A binder for this site on the DUF448 domain-containing protein of a Clostridiales bacterium faced a mixed chemical problem. Nonpolar side chains on a strand and a helix lay beside loops bearing charges, a hydroxyl and exposed backbone. Covering nonpolar surface is generally favorable, whereas covering a polar group costs energy unless a new partner replaces the water it loses.

The target sequence was: MTGKKVPMRTCIACRACKEKKDLLRIVKTNEGIVPDASGKLSGRGAYVCYDSVCVAKMKKTKALNRAFSCDVPESVYDGIEEAIKSENKS

The starting binder, a nanobody of 119 residues, was: QVQLQESGGGLVQSGGSLRLSCAASRNITRFNIMGWYRQAPGNQRELVASILYFGDTNYVDSVKGRFTISRDIAENTVYLQMNSLNPEDTAVYYCKGLDVTRRSADEYWGKGTQVTVSS

Co-folded model of the target and the binder:
Amino acid sequence: MTGKKVPMRTCIACRACKEKKDLLRIVKTNEGIVPDASGKLSGRGAYVCYDSVCVAKMKKTKALNRAFSCDVPESVYDGIEEAIKSENKS
Amino acid sequence: QVQLQESGGGLVQSGGSLRLSCAASRNITRFNIMGWYRQAPGNQRELVASILYFGDTNYVDSVKGRFTISRDIAENTVYLQMNSLNPEDTAVYYCKGLDVTRRSADEYWGKGTQVTVSS
Repeated sequence: MTGKKVPMRTCIACRACKEKKDLLRIVKTNEGIVPDASGKLSGRGAYVCYDSVCVAKMKKTKALNRAFSCDVPESVYDGIEEAIKSENKS
Repeated sequence: QVQLQESGGGLVQSGGSLRLSCAASRNITRFNIMGWYRQAPGNQRELVASILYFGDTNYVDSVKGRFTISRDIAENTVYLQMNSLNPEDTAVYYCKGLDVTRRSADEYWGKGTQVTVSS
């Protein structure tokens, strides 16, 4: 154990606490909702595991709608599912 | 190094249409936000339309119902269809890509294409 500060975040679906780099960040910007792997885009962020079970739960419960306090289009949830499929394929 | 190249500008009469194209030198799926901005003489550059990673689009109120942003991922190109043009749409139009899928948030701009709408 190194004792160094490692940024940790909680998956919006399963509530697991993981290193930030191991979670997909979804951010609500002034222009809308996008993924942000850089961590530098300004806006409210939500995190989800790279796991189809977590993404399915997030979609079913509309977790991003609550996290962002807005109606999140189905295209955003579908796009996250596609992004997770692409990442897991590697 | 990503390069963006606009085309499709020109002179058109009021009520006419133009389609602008923005060709990218790299796969456009890397951009979390792509958009069109315009700058008329003496004015600040303003957002016209944007298309986000997940497909959502935004428009400034003055172009809603007249302009449509779209993209063709296979051709690495973003389009702006401009209908019912009026002289107030006269400006240099710039393509912008914002790549926040990397460690650094990289902003890319084209050189611009002139659109002139005559009355």

All structures and outcomes here came from computation, and none from experiment. Residues were numbered sequentially along each chain, without an antibody numbering scheme. Each design was made from the best one so far, called the baseline, and compared with it.

In the starting model, the binder's CDR1 loop met target Pro35 through Asn32. CDR2 lay along target residues Glu31 to Pro35 and reached the helix through Phe54, while CDR3 followed the target loop from Asp36 to Leu41.

Asparagine in place of Val100, in CDR3, appeared to have no effect on predicted binding. Valine had rested against target Asp36 and Leu41, with its backbone hydrogen-bonded to Ala37 and Ser38. Asparagine kept the Leu41 contact, still bonded to that stretch of backbone, and added hydrogen bonds to the Asp36 and Ser38 side chains. These may only have repaid the cost of taking an amide out of water, and the baseline kept valine.

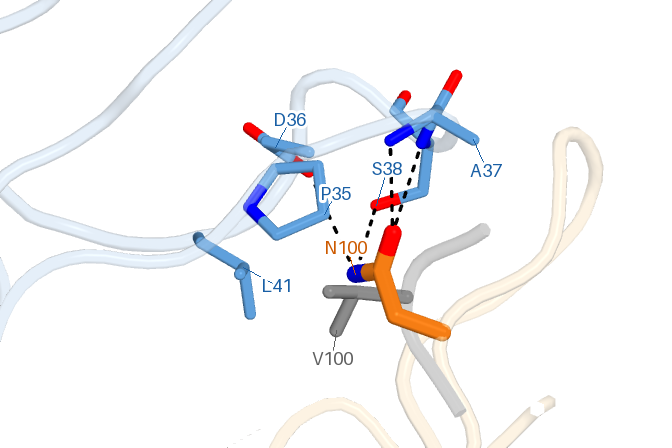
Asparagine (orange) in place of Val100 (gray), with target Pro35, Asp36, Ala37, Ser38 and Leu41 (blue). Each close-up shows one of several predicted models, with close polar atoms joined by dashes; the text goes by what most predictions agree on, which may be fewer bonds.

Proline in place of Ser104 probably impaired binding, according to the prediction. This CDR3 serine had only grazed target Ser38 and Lys40, yet the mutant could not be placed reliably on the target. Proline restricts the backbone and removes its amide hydrogen, which may have disturbed the loop.

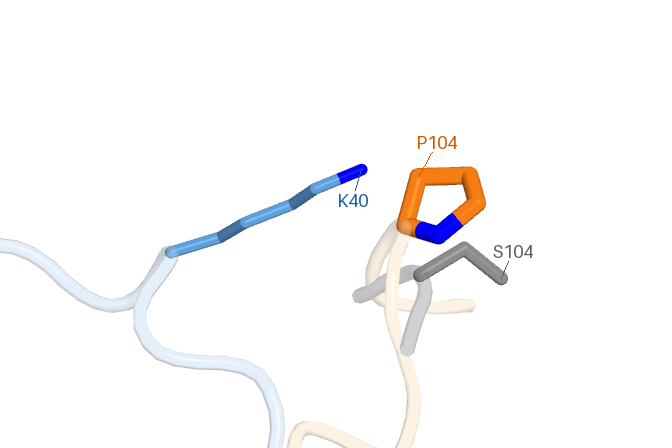
Proline in place of Ser104, overlaid on the baseline pose, with target Lys40.

Glycine in place of Phe54, in CDR2, gave what was likely a poorer predicted binder than the baseline. The ring had bridged target Ile33, Val34 and Pro35 on the strand and Val76, Gly79 and Ile80 on the helix. No dependable pose emerged with glycine, which presumably offered nothing in exchange for those contacts and loosened the loop.

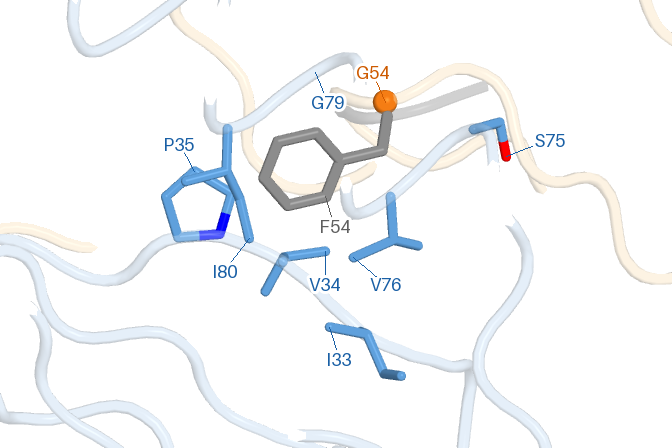
Glycine in place of Phe54, overlaid on the baseline pose, with target Ile33, Val34, Pro35, Val76, Gly79 and Ile80.

Leucine in place of Ser50, together with aspartate in place of Ser104, appeared to weaken modelled binding. Ser50 in CDR2 had lightly touched target Glu31, as Ser104 had Ser38 and Lys40. Leucine might have crowded the glutamate, but the new pose was uncertain and neither mutation could be blamed alone.

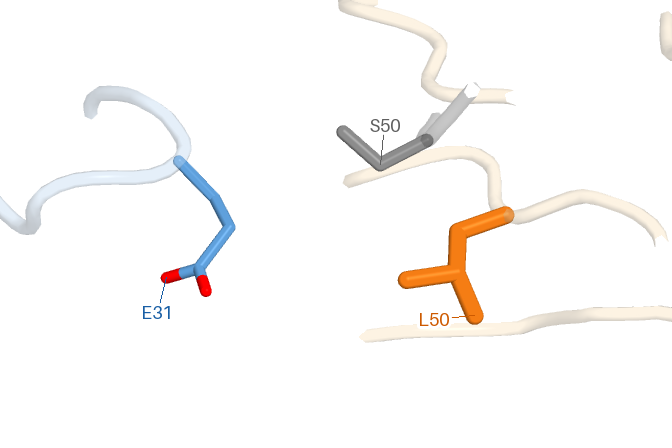
Leucine in place of Ser50, with target Glu31.

Tyrosine in place of Leu52 probably lowered the computed affinity. This CDR2 leucine had fitted against target Glu31, Gly32 and Val34. A longer, rigid ring may have been hard to accommodate so near the target backbone, although there was no trustworthy pose to confirm it.

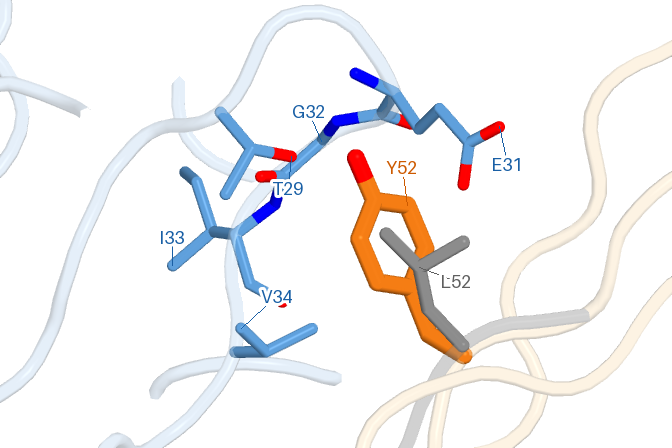
Tyrosine in place of Leu52, overlaid on the baseline pose, with target Thr29 and Glu31 through Val34.

With isoleucine in place of Leu52 and aspartate in place of Phe54, the design was expected to bind less well than the baseline. Its position on the target was unresolved. Isoleucine moved a branch point next to the backbone, and aspartate put a charge where the ring had met largely nonpolar surface. Either could have been costly.

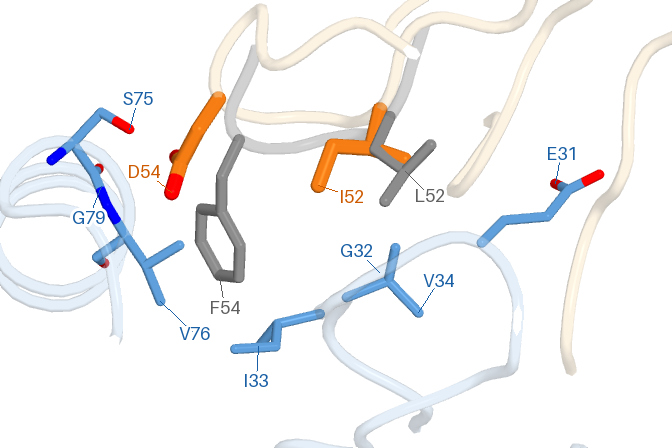
Isoleucine in place of Leu52 and aspartate in place of Phe54, overlaid on the baseline pose, with target Glu31 through Val34, Ser75, Val76 and Gly79.

Phenylalanine in place of the binder's Ile33, in CDR1, appeared to impair predicted binding. Isoleucine had made only glancing contact with target Glu31 and Val34, and the mutant gave no reliable complex. Light contact need not mean spare room, and the ring may have displaced neighboring residues.

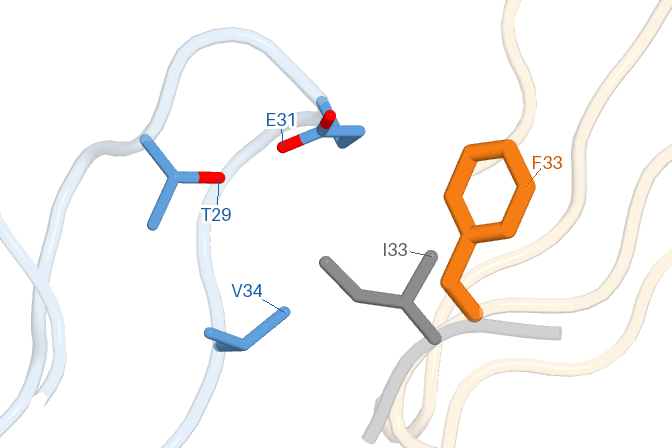
Phenylalanine in place of binder Ile33, with target Thr29, Glu31 and Val34.

Threonine in place of Asp56, with aspartate in place of Ala105, probably weakened binding in the model. Asp56 in CDR2 had skimmed target Pro73, Ser75 and Val76, while Ala105 in CDR3 had leaned on target Lys40. An aspartate can pair with a lysine, but no credible pose showed this, and the contacts left the loss unexplained. The starting design remained the baseline.

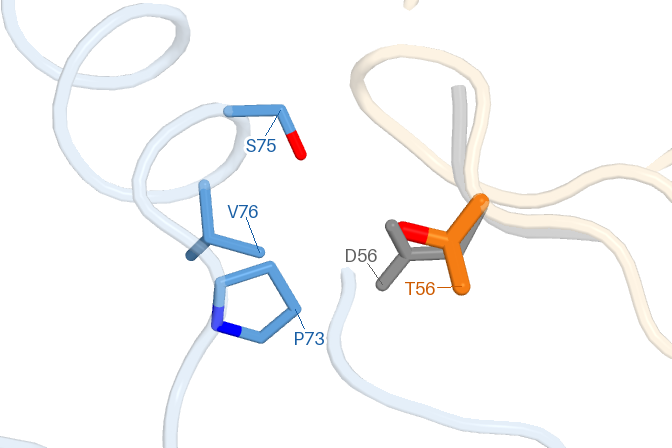
Threonine in place of Asp56, overlaid on the baseline pose, with target Pro73, Ser75 and Val76.

Tyrosine in place of Arg103, in CDR3, left the binder likely on par with the baseline in predicted affinity. Arginine had hydrogen-bonded to target Lys40 through its backbone, whereas tyrosine scarcely reached that residue. Elsewhere, binder Leu98 gained packing against target Leu41 and binder Asn32 lost its packing against Pro35. These shifts may have cancelled, and the mutation was not kept.

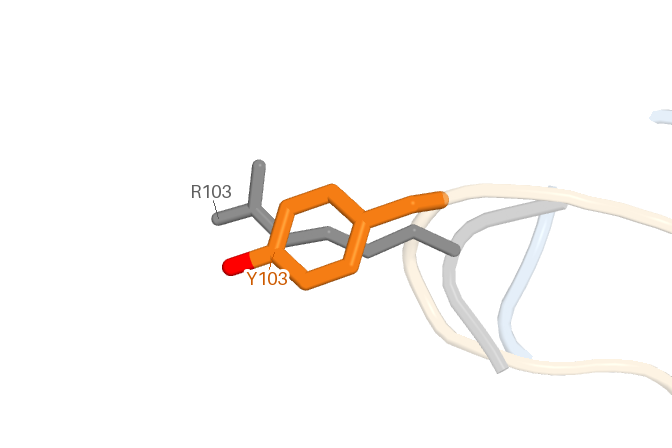
Tyrosine in place of Arg103, with the baseline binder overlaid on the new pose and no target residue near enough to draw.

Leucine in place of Asn32, in CDR1, appeared to improve predicted binding greatly. Asparagine had touched target Pro35 and hydrogen-bonded to its backbone. Leucine gave up that bond and covered both Val34 and Pro35, suggesting that this nonpolar patch was better served by a hydrocarbon side chain.

The wider interface shifted too. Binder Ile33 settled against target Val34, and in the framework Tyr37 hydrogen-bonded to target Glu31 while Leu47 met Asn30. Binder Leu52, Tyr53 and Phe54 lost packing against target Glu31, Pro35 and Ile33, respectively. This design became the baseline.

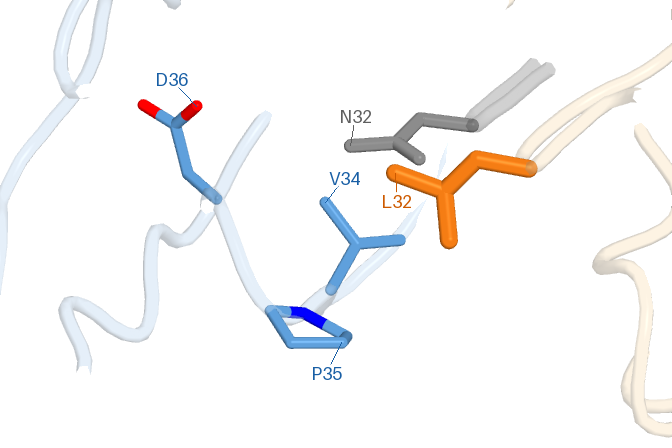
Leucine in place of Asn32, with target Val34, Pro35 and Asp36.

Lysine in place of Arg103, with serine in place of Ala105, probably impaired computed binding. Lysine preserved the backbone hydrogen bond to target Lys40, and serine, like alanine in this baseline, only brushed Ser38, Lys40 and Leu41. The contacts did not account for the decline, and both mutations were dropped.

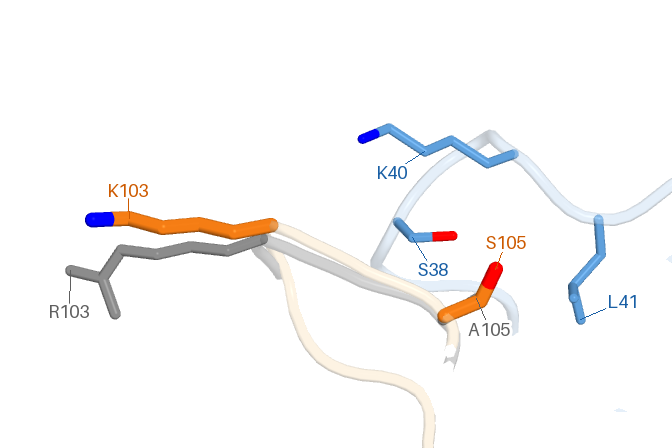
Lysine in place of Arg103 and serine in place of Ala105, with target Ser38, Lys40 and Leu41.

Lysine in place of Val100 made what was likely a far poorer binder than the baseline, as modelled. Valine had sat against target Leu41, but lysine found no lasting partner, even with Asp36 nearby. Binder Thr101 lost its backbone hydrogen bond to target Ser38 and Leu47 left target Asn30, although Ala105 gained packing against Leu41. The long, charged side chain seemingly upset the close fit between the two loops.

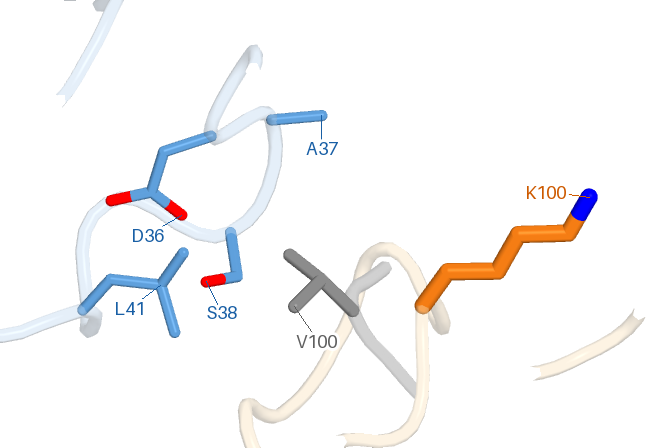
Lysine in place of Val100, with target Asp36, Ala37, Ser38 and Leu41.

Tyrosine in place of Phe54, with leucine in place of Ser104, appeared to impair predicted binding severely. The ring's contacts moved along the target helix from Val76 and Gly79 to Gly79 and Glu82, and leucine only grazed Ser38. Binder Arg103 lost its backbone bond to target Lys40, and Leu47 again parted from target Asn30. This design alone could not separate the two mutations, and neither was kept.

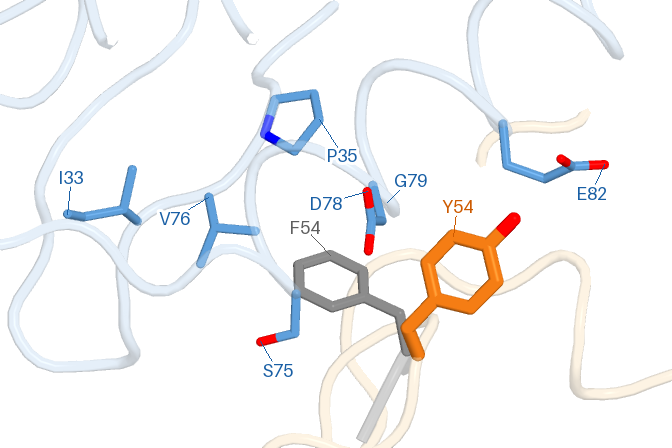
Tyrosine in place of Phe54, with target Ile33, Pro35, Val76, Gly79 and Glu82.

Histidine in place of Ser104 probably made no difference to modelled binding. Like serine, it stayed at the fringe of target Ser38 and Lys40, while binder Val100 gained contact with Asp36. The position evidently had room for a larger polar residue, but the baseline kept serine.

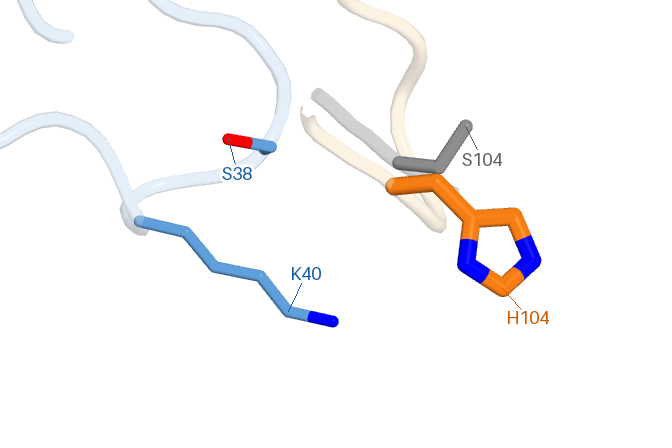
Histidine in place of Ser104, with target Ser38 and Lys40.

Tyrosine in place of Phe54, this time alone, was predicted to bind about as well as the baseline and was not adopted. It retained contact with target Gly79 and lost Val76, so that contact seemed dispensable. The large loss in the earlier pair therefore pointed to leucine at position 104, either by itself or in combination with the tyrosine.

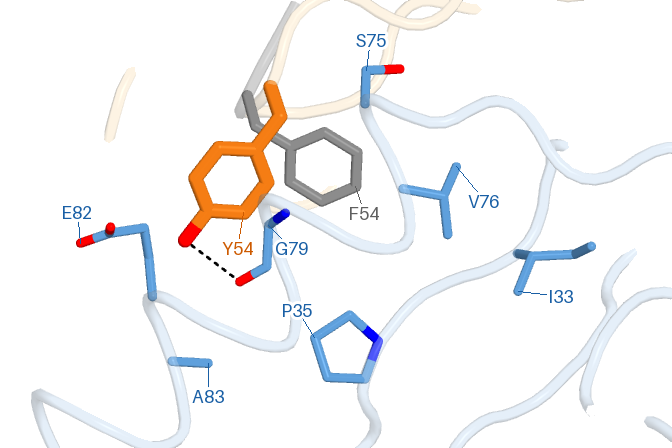
Tyrosine in place of Phe54, with target Pro35, Ser75, Val76, Gly79, Glu82 and Ala83.

Methionine in place of Leu32 appeared to leave computed binding unchanged. It covered the same target residues, Val34 and Pro35, and binder Val100 picked up contact with Asp36. This supported the inference that nonpolar character mattered more here than exact shape. Leucine stayed in the baseline.

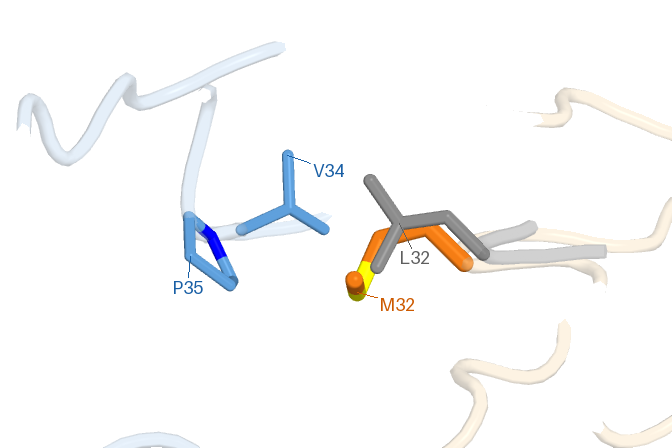
Methionine in place of Leu32, with target Val34 and Pro35.

Arginine in place of Asp99, with asparagine in place of Val100, probably improved binding, by the prediction. Neither residue at CDR3 position 99 held a steady contact with the target. Where valine had simply rested on target Leu41, asparagine lay against Asp36 and Leu41 and hydrogen-bonded to Asp36, Ser38 and the backbone of Ala37 and Ser38. Binder Arg103 lost its bond to target Lys40.

Asparagine had formed much the same network in the starting design without benefit. The gain could thus have reflected the charge reversal at position 99, the Leu32 background, or a combination of these with the new bonds. Both mutations entered the baseline.

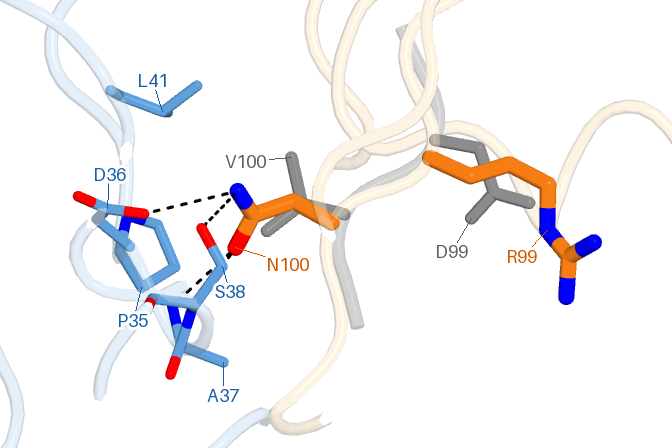
Arginine in place of Asp99 and asparagine in place of Val100, with target Pro35, Asp36, Ala37, Ser38 and Leu41.

Asparagine in place of Phe54 yielded what was likely a better predicted binder than the baseline. Phenylalanine had been lying against target Pro35, Val76 and Gly79. Asparagine instead hydrogen-bonded to the backbone of target Ser75, and the neighboring binder residue Tyr53 gained packing against Val34, Pro35 and Gly79. One ring seemingly took over from the other while a neutral amide secured the helix. Glycine and aspartate had been tried in a different background, so the contrast with them may have reflected context as well as chemistry. The mutation was kept.

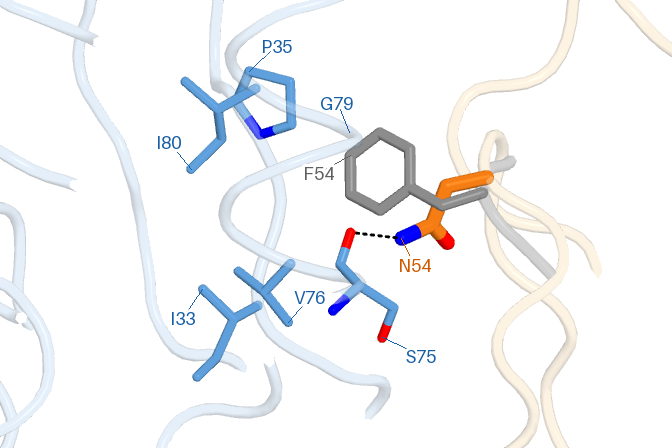
Asparagine in place of Phe54, with target Ile33, Pro35, Ser75, Val76, Gly79 and Ile80.

The best design overall carried Leu32, Asn54, Arg99 and Asn100. Its interface was modelled with confidence, and it was predicted to bind far better than the starting nanobody.

Its sequence was: QVQLQESGGGLVQSGGSLRLSCAASRNITRFLIMGWYRQAPGNQRELVASILYNGDTNYVDSVKGRFTISRDIAENTVYLQMNSLNPEDTAVYYCKGLRNTRRSADEYWGKGTQVTVSS

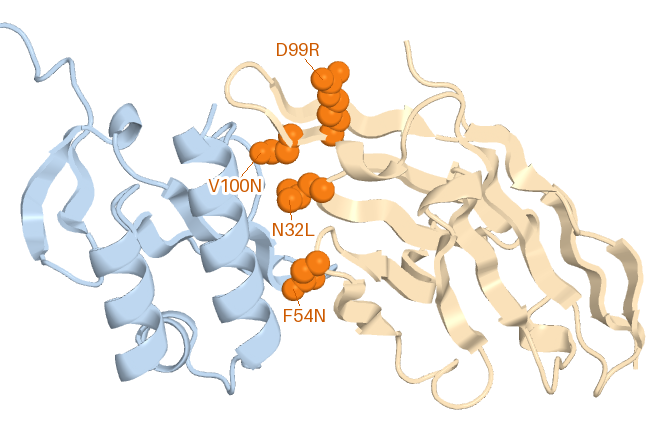
The whole final complex, with the target in pale blue, the binder in pale orange and the side chains that differed from the start as orange spheres.

The predictions most clearly favored a nonpolar side chain, leucine or methionine, at binder position 32 over target Val34 and Pro35, with binder Ile33, Leu52 and Tyr53 completing the cover of that strand. Around this patch they favored matched polar partners. In the final model, target Glu31 formed a salt bridge with binder Lys96 and a hydrogen bond with Tyr37, while its backbone bonded to Ser50 and Asn58. At the helix, the preferred arrangement had binder Asn54 and Asp56 bonded to target Ser75, with Tyr53 supplying the aromatic packing. Along the target loop from Asp36 to Ser38, it had a small amide at position 100, accompanied by Arg99 and a backbone bond from Thr101. Binder Leu98 covered target Leu41, and Arg102 paired with target Glu87.

The predictions disfavored aromatic rings at binder positions 33 and 52, glycine at 54, lysine at 100, and proline or probably leucine at 104. The other losses, including those involving aspartate at 54 and polar residues at 105, came from paired mutations and were weaker grounds for avoiding any single residue.